Target, bacterial ribosome-binding factor A: MSRRSNNGSARQYPRTARLNELLREIIAEEIDHLDDDRLQLLTVTSVVVDGDLRHAQVFYDSLQGEEGDAEILEALGEMRWKLQGAIARQARMKHTPGLSFAPDHGVRSGARIESLLAELPEPGPEPTES

Starting design, a 66-residue minibinder with two helices: SRRREEKKEQLKIVQSALRSLEKSYEKLKARVEAPGSEELERALKIFYRKLMLYRDMEERLIRAIN

Predicted complex (target, then binder):
């Protein structure tokens, strides 16, 4: 586990940024441990905990894309209490946050950018594909 | 055995997606170097993040098989 040192006042991370990453790791590992057939092509991209630490939103991406979302959200909902249990055992929080799940649209926009890349003209002397 | 075979099949899917993503990353990287664009630079960061996430998925599947 690595930590970044804060050398000044220029950091603008909310206090919860470190907690967000810890929760992401705990949730991702527990999903992997539970080994649900519906979640094999899923990755947890980020977790955002509320300022009062009562709720956290869990973002994911999957190779199935939008077509997989209904099944993925159902599976995550069914295991939600197990994920909260993993947090309670490992995170030393006063209250275990409630969880909600959503696809990570920021990561998904990569496919749109790939389409835009295919439309760009060749800018340099190197061999390229359109 | 059946579950292991399912994971091997899933690994092939992930590896194919990784190869495609790596190609797109290299194409984007080459274009960002020639004429600078904030949109292309932002796209490069998104693709790099996605590449790292899918490599993590590959690593987890490899461990589950072995």
């Amino acid at each position: 586990m690595s930590r970044r040192s804060n050398n000044g006042s220029a950091r603008q991370y909310p206090r919860t940024a470190r907690l967000n990453e810890l929760l992401r790791e705990i949730i991702a590992e527990e999903i992997d441990h539970l080994d649900d057939d519906r979640l094999q092509l899923l990755t947890v991209t980020s977790v955002v905990v509320d300022g009062d630490l009562r709720h956290a939103q869990v973002f994911y991406d999957s190779l199935q894309g939008e077509e997989g979302d209904a099944e993925i959200l159902e599976a995550l909902g069914e295991m939600r209490w197990k994920l909260q249990g993993a947090i309670a055992r490992q995170a030393r929080m006063k209250h275990t946050p409630g969880l909600s799940f959503a696809p990570d649209h920021g990561v998904r926009s990569g496919a749109r950018i790939e389409s835009l890349l295919a439309e760009l003209p060749e800018p340099g002397p190197e061999p390229t594909e359109s | 055995s059946r579950r292991r075979e399912e994971k091997k099949e899933q690994l092939k899917i992930v590896q194919s997606a990784l190869r495609s993503l790596e190609k797109s990353y290299e194409k984007l990287k080459a274009r960002v170097e020639a004429p600078g664009s904030e949109e292309l630079e932002r796209a490069l960061k998104i693709f790099y993040r996605k590449l790292m996430l899918y490599r993590d998925m590959e690593e987890r599947l490899i461990r589950a098989i072995n």

The site on the target includes strand residues Leu42 to Thr45 and Asp61, loop residues such as Asp35, Asp37, Gln40, Leu41 and Leu63, and a largely helical stretch from Gly106 to Leu117 that runs into a loop. All structures and binding effects here are computed, and none has been tested experimentally. The starting design has no reliable docking position, and is the best design so far until a variant beats it.

Gln15Arg, in the binder's first helix, leaves predicted binding essentially unchanged. The longer, charged side chain finds no consistent partner on the target, and the swap is dropped.

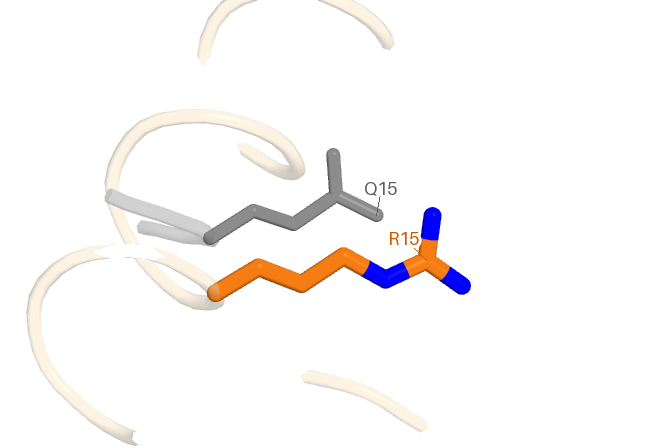
Gln15Arg, with no target residue near enough to draw; close-ups show old side chains in gray, new ones in orange and target residues in blue. The close-ups each come from a single predicted structure, whose polar contacts are dashed; the text counts only contacts that most of the models share.

Lys7Tyr is computed to be unfavorable. It trades a positive charge in the first helix for an aromatic ring, but neither version docks reliably, so no particular contact can be blamed.

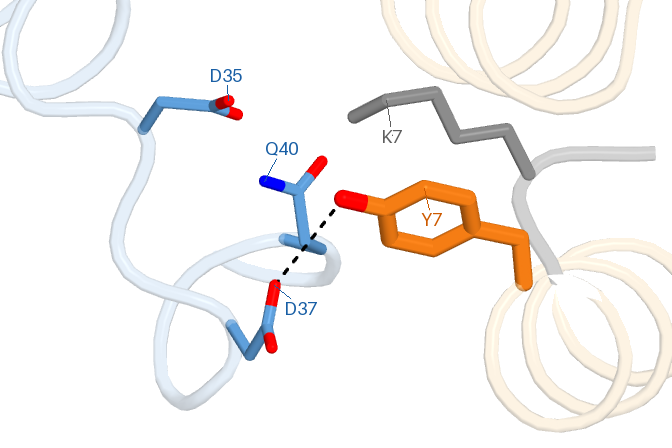
Lys7Tyr with target Asp35, Asp37 and Gln40.

With Ala17Ile, predicted binding is reduced. This adds branched bulk to the first helix, and the binder's placement stays too uncertain to explain the loss.

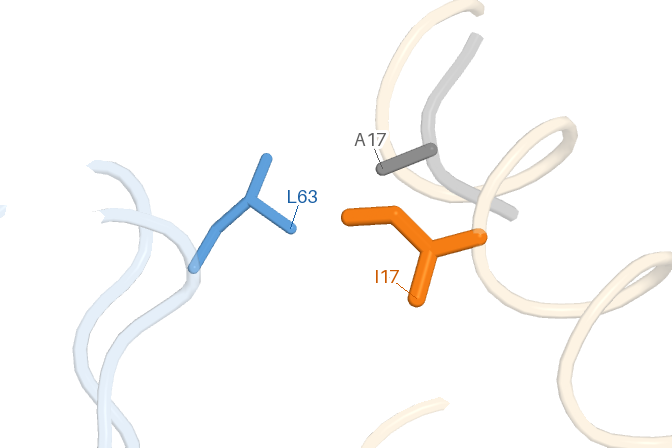
Ala17Ile with target Leu63.

Ile13Phe/Leu53Val is predicted to diminish binding. One hydrophobic side chain grows in the first helix and another shrinks in the second. Their effects cannot be separated, and no clear interface appears.

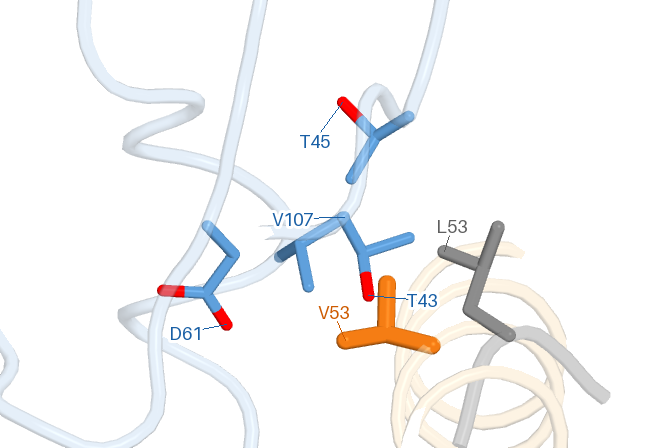
Leu53Val with target Thr43, Thr45, Asp61 and Val107.

Arg49Phe, in the second helix, makes little difference to predicted binding. The new ring does rest against target Thr45 and Val107, but that contact brings no clear gain, so Arg49 stays.

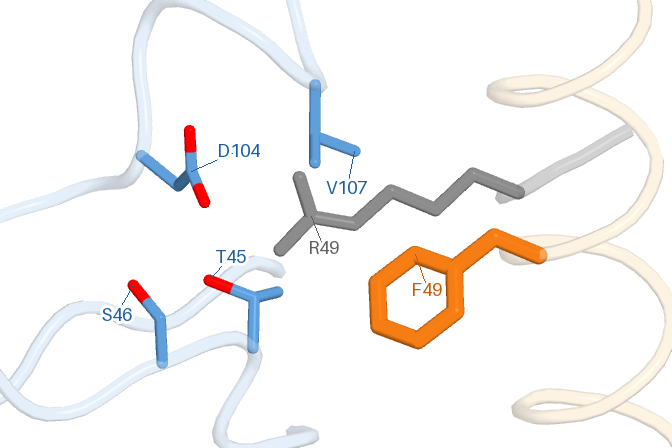
Arg49Phe with target Thr45, Ser46, Asp104 and Val107.

Lys7Glu/Leu40Met is computed to be unfavorable. It reverses a charge in the first helix and puts a more flexible hydrophobic residue in the second, again without a dependable binding mode to interpret.

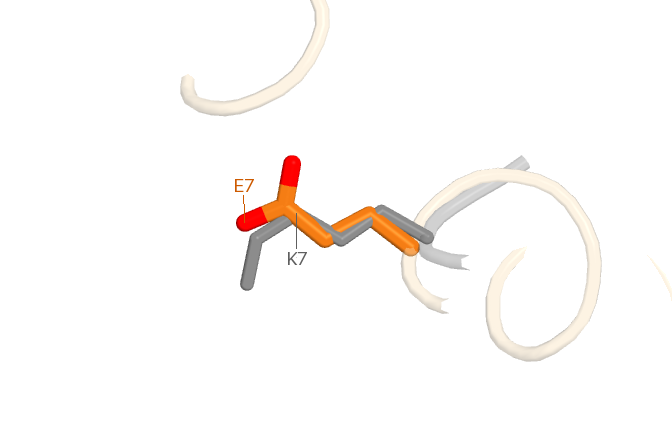
Lys7Glu, with the old binder overlaid on the new pose and no target residue near enough to draw.

For Ala43Phe, predicted binding is about the same. A large ring on the second helix is not enough to settle the binder on the target.

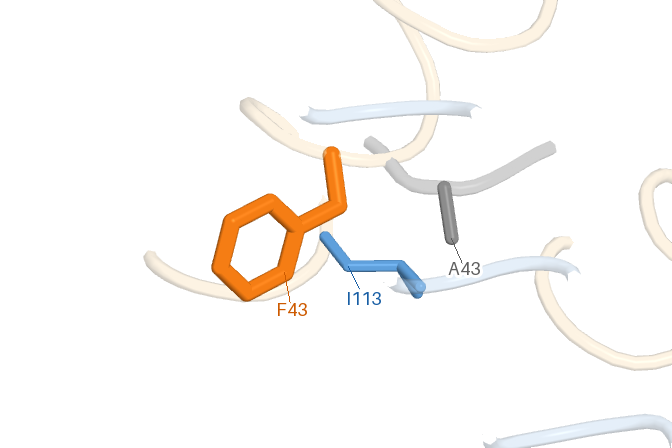
Ala43Phe with target Ile113.

Ala30Met is also computed to be roughly neutral. The longer side chain, late in the first helix, leaves the docking unresolved.

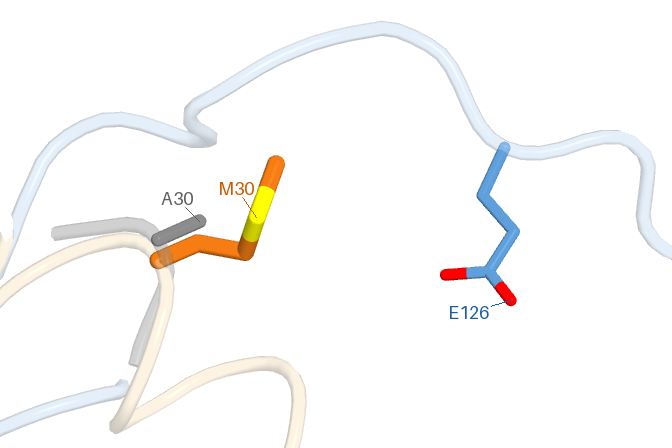
Ala30Met with target Glu126.

Predicted binding is reduced by Glu6Tyr/Lys7Ser, which removes neighboring charges from the first helix. There are no trustworthy contacts to consult. Every variant replacing binder Lys7 has fared worse, which suggests the lysine is useful, though only Lys7Tyr tests that alone.

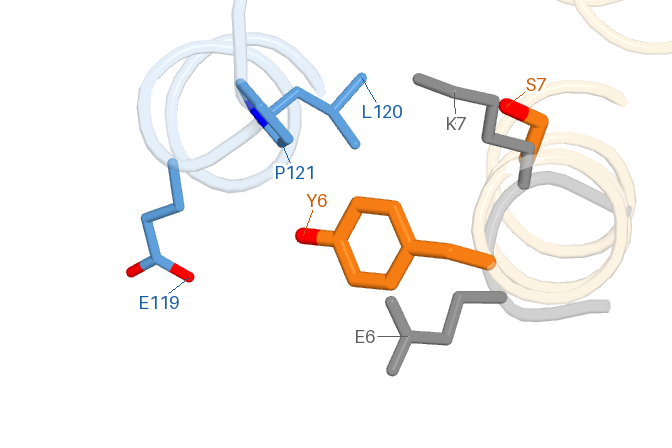
Glu6Tyr/Lys7Ser, with the old binder overlaid on the new pose, and target Glu119, Leu120 and Pro121.

Lys50Arg leaves predicted binding about where it was. The second helix keeps its positive charge, and the placement remains uncertain. No swap has been carried forward up to this point.

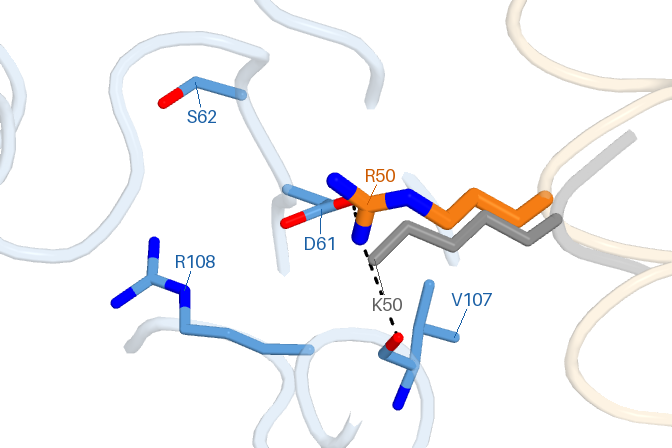
Lys50Arg with target Asp61, Ser62, Val107 and Arg108.

Leu28Val/Leu61Tyr is predicted to boost binding greatly, and the binder now adopts a defined position. Its Val28, in the first helix, sits against target Leu117. Its Tyr61, in the second, hydrogen-bonds to target Gln40 and the backbone of Leu41, while also packing against Leu41.

Tyrosine offers a hydroxyl that leucine lacks, which plausibly suits a loop with both polar and greasy groups exposed. The swaps arrive together, so neither gets sole credit. Both are kept in what is now the best design so far.

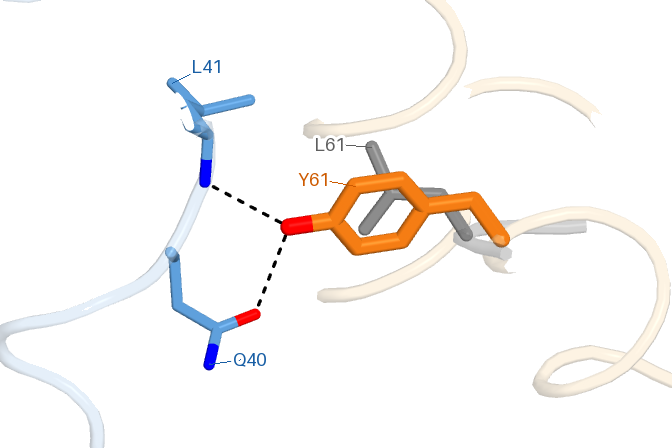
Leu61Tyr with target Gln40 and Leu41.

Adding Gln10Tyr, in the first helix, is computed to be strongly favorable. The glutamine already lay against target Gln40 and Leu41, and the tyrosine has the same partners. A broad, rigid ring may cover them better, although the contacts alone do not explain so large a gain. Binder Ile46 loses its contact with target Ile113, but the variant still becomes the best design so far.

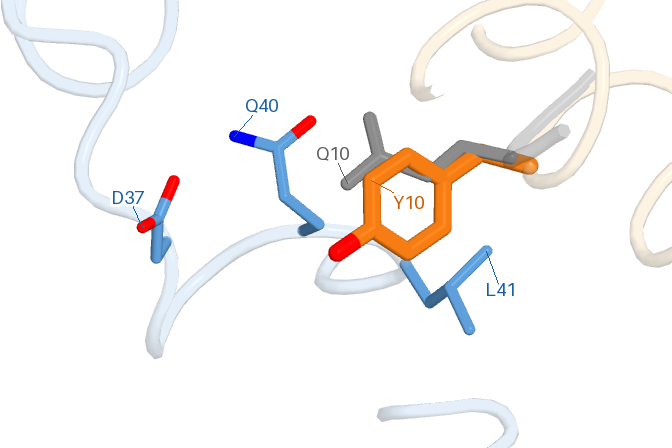
Gln10Tyr with target Asp37, Gln40 and Leu41.

With Ala43Tyr/Tyr54Asp, both in the second helix, predicted binding is sharply reduced. Binder Tyr54 had packed against target Thr43 and Leu63 and hydrogen-bonded to Asp61. The aspartate only grazes the first two and loses the hydrogen bond. Binder Met57 also comes away from target Leu42.

There are gains: binder Tyr43 reaches target Gly110 as well as the Ile113 that alanine touched, and binder Lys50 forms a salt bridge with target Asp61. Losing the ring at 54 and placing an acid near another acid is the likelier cause of the drop, though it is not isolated. Both swaps are discarded.

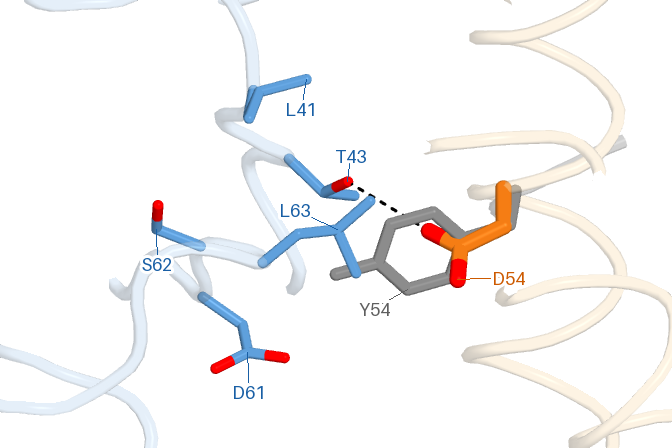
Tyr54Asp with target Leu41, Thr43, Asp61, Ser62 and Leu63.

Arg3Phe/Glu39Ala is predicted to diminish binding. Arg3, at the start of the binder's first helix, formed salt bridges with target Asp35 and Asp37 and a hydrogen bond to the Asp35 backbone. Phenylalanine can do neither, and merely brushes Asp35.

In the second helix, Ala39 gives up the glutamate's faint contact with target Leu116, and elsewhere binder Arg31 leaves target Leu120. The lost charge pairing seems the main cost, and the pair is not kept.

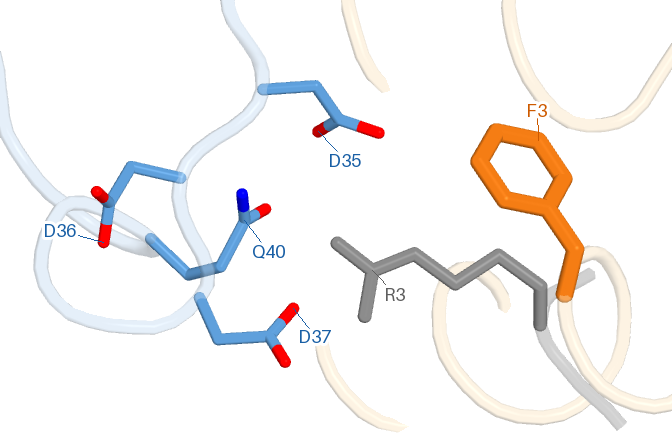
Arg3Phe with target Asp35, Asp36, Asp37 and Gln40.

Lys50Arg/Tyr61Leu is computed to be highly unfavorable. Binder Arg50 keeps the lysine's contact with target Val107, adds Gly110 and Ala111, and forms a salt bridge with Asp61. Binder Val14 gains target Leu63, and binder Arg49 and Leu53 gain Val107, while Arg31 loses Leu120.

Back at leucine, however, binder position 61 loses its hydrogen bonds to target Gln40 and Leu41 and hardly reaches the loop. Lys50Arg alone was neutral, albeit in a poorly docked binder, so the missing tyrosine is the probable cause. The best design so far keeps Lys50 and Tyr61.

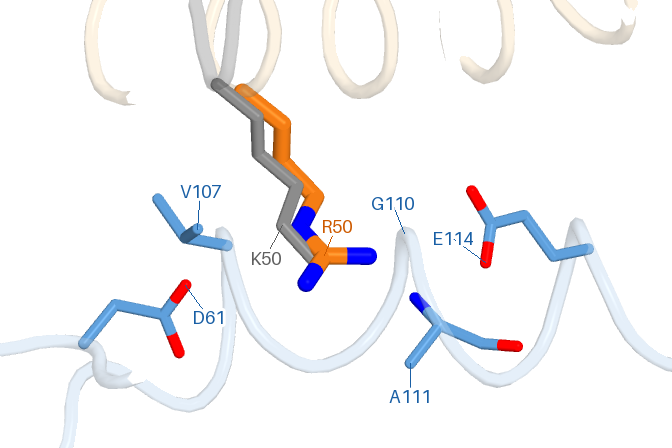
Lys50Arg with target Asp61, Val107, Gly110, Ala111 and Glu114.

Predicted binding is improved by Phe47Leu/Leu53Phe, both in the second helix. Binder Phe47 touched target Gly110, Ile113 and Glu114, whereas leucine keeps only Ile113. At binder position 53, the leucine touched target Thr45, and phenylalanine spans Thr43 too.

Less bulk against the target's helix and more against its strand may seat the binder better, though the two effects are not separated. Binder Ile46 regains target Ile113 as Ala43 loses it, and binder Lys27 gains a salt bridge with target Glu122. Both swaps are kept.

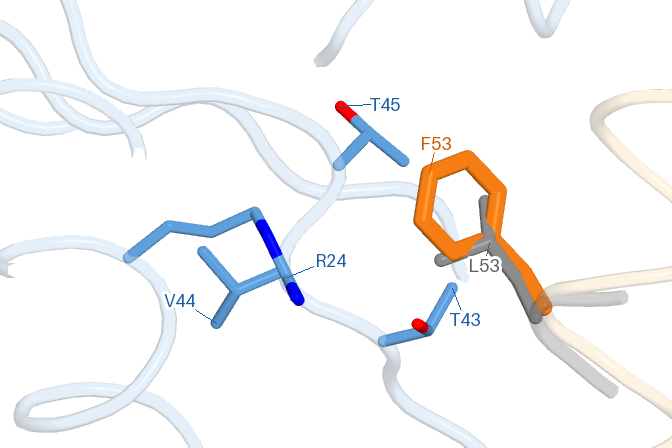
Leu53Phe with target Arg24, Thr43, Val44 and Thr45.

The best design overall carries Gln10Tyr/Leu28Val/Phe47Leu/Leu53Phe/Leu61Tyr. It has a confidently modeled interface and far better predicted binding than the start.

Its sequence: SRRREEKKEYLKIVQSALRSLEKSYEKVKARVEAPGSEELERALKILYRKLMFYRDMEERYIRAIN

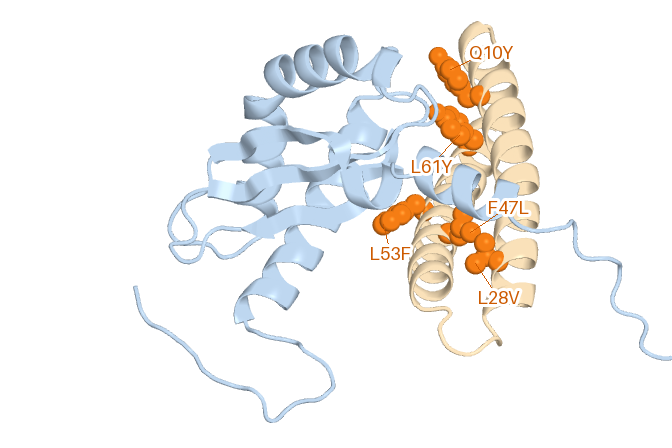
The whole final complex, with the target in pale blue, the binder in pale orange and side chains that differ from the start as orange spheres.

For this target, the predictions favor aromatic side chains along the Gln40 to Thr45 stretch. Binder Tyr10 covers target Gln40 and Leu41, and binder Tyr61 hydrogen-bonds to them. Binder Phe53 lies over the strand's threonines, while Tyr54 combines packing on target Thr43 and Leu63 with a hydrogen bond to Asp61.

The target's acidic residues are best met by positive charges in these models: binder Arg3 and Lys7 at the Asp35/Asp37 loop, Arg60 at Asp32 and Lys27 at Glu122, although the last two were never swapped. Target Ile113, Leu116 and Leu117 take aliphatic partners, namely binder Ile46, Leu47, Leu40 and Val28.

The predictions argue against removing the positive charges at binder positions 3 and 7, putting an acid at 54, or giving up the tyrosine hydroxyl at 61, with the caveat that most of this evidence comes from paired swaps. Extra contacts around target Val107 and Gly110 did not make up for weakening those anchors.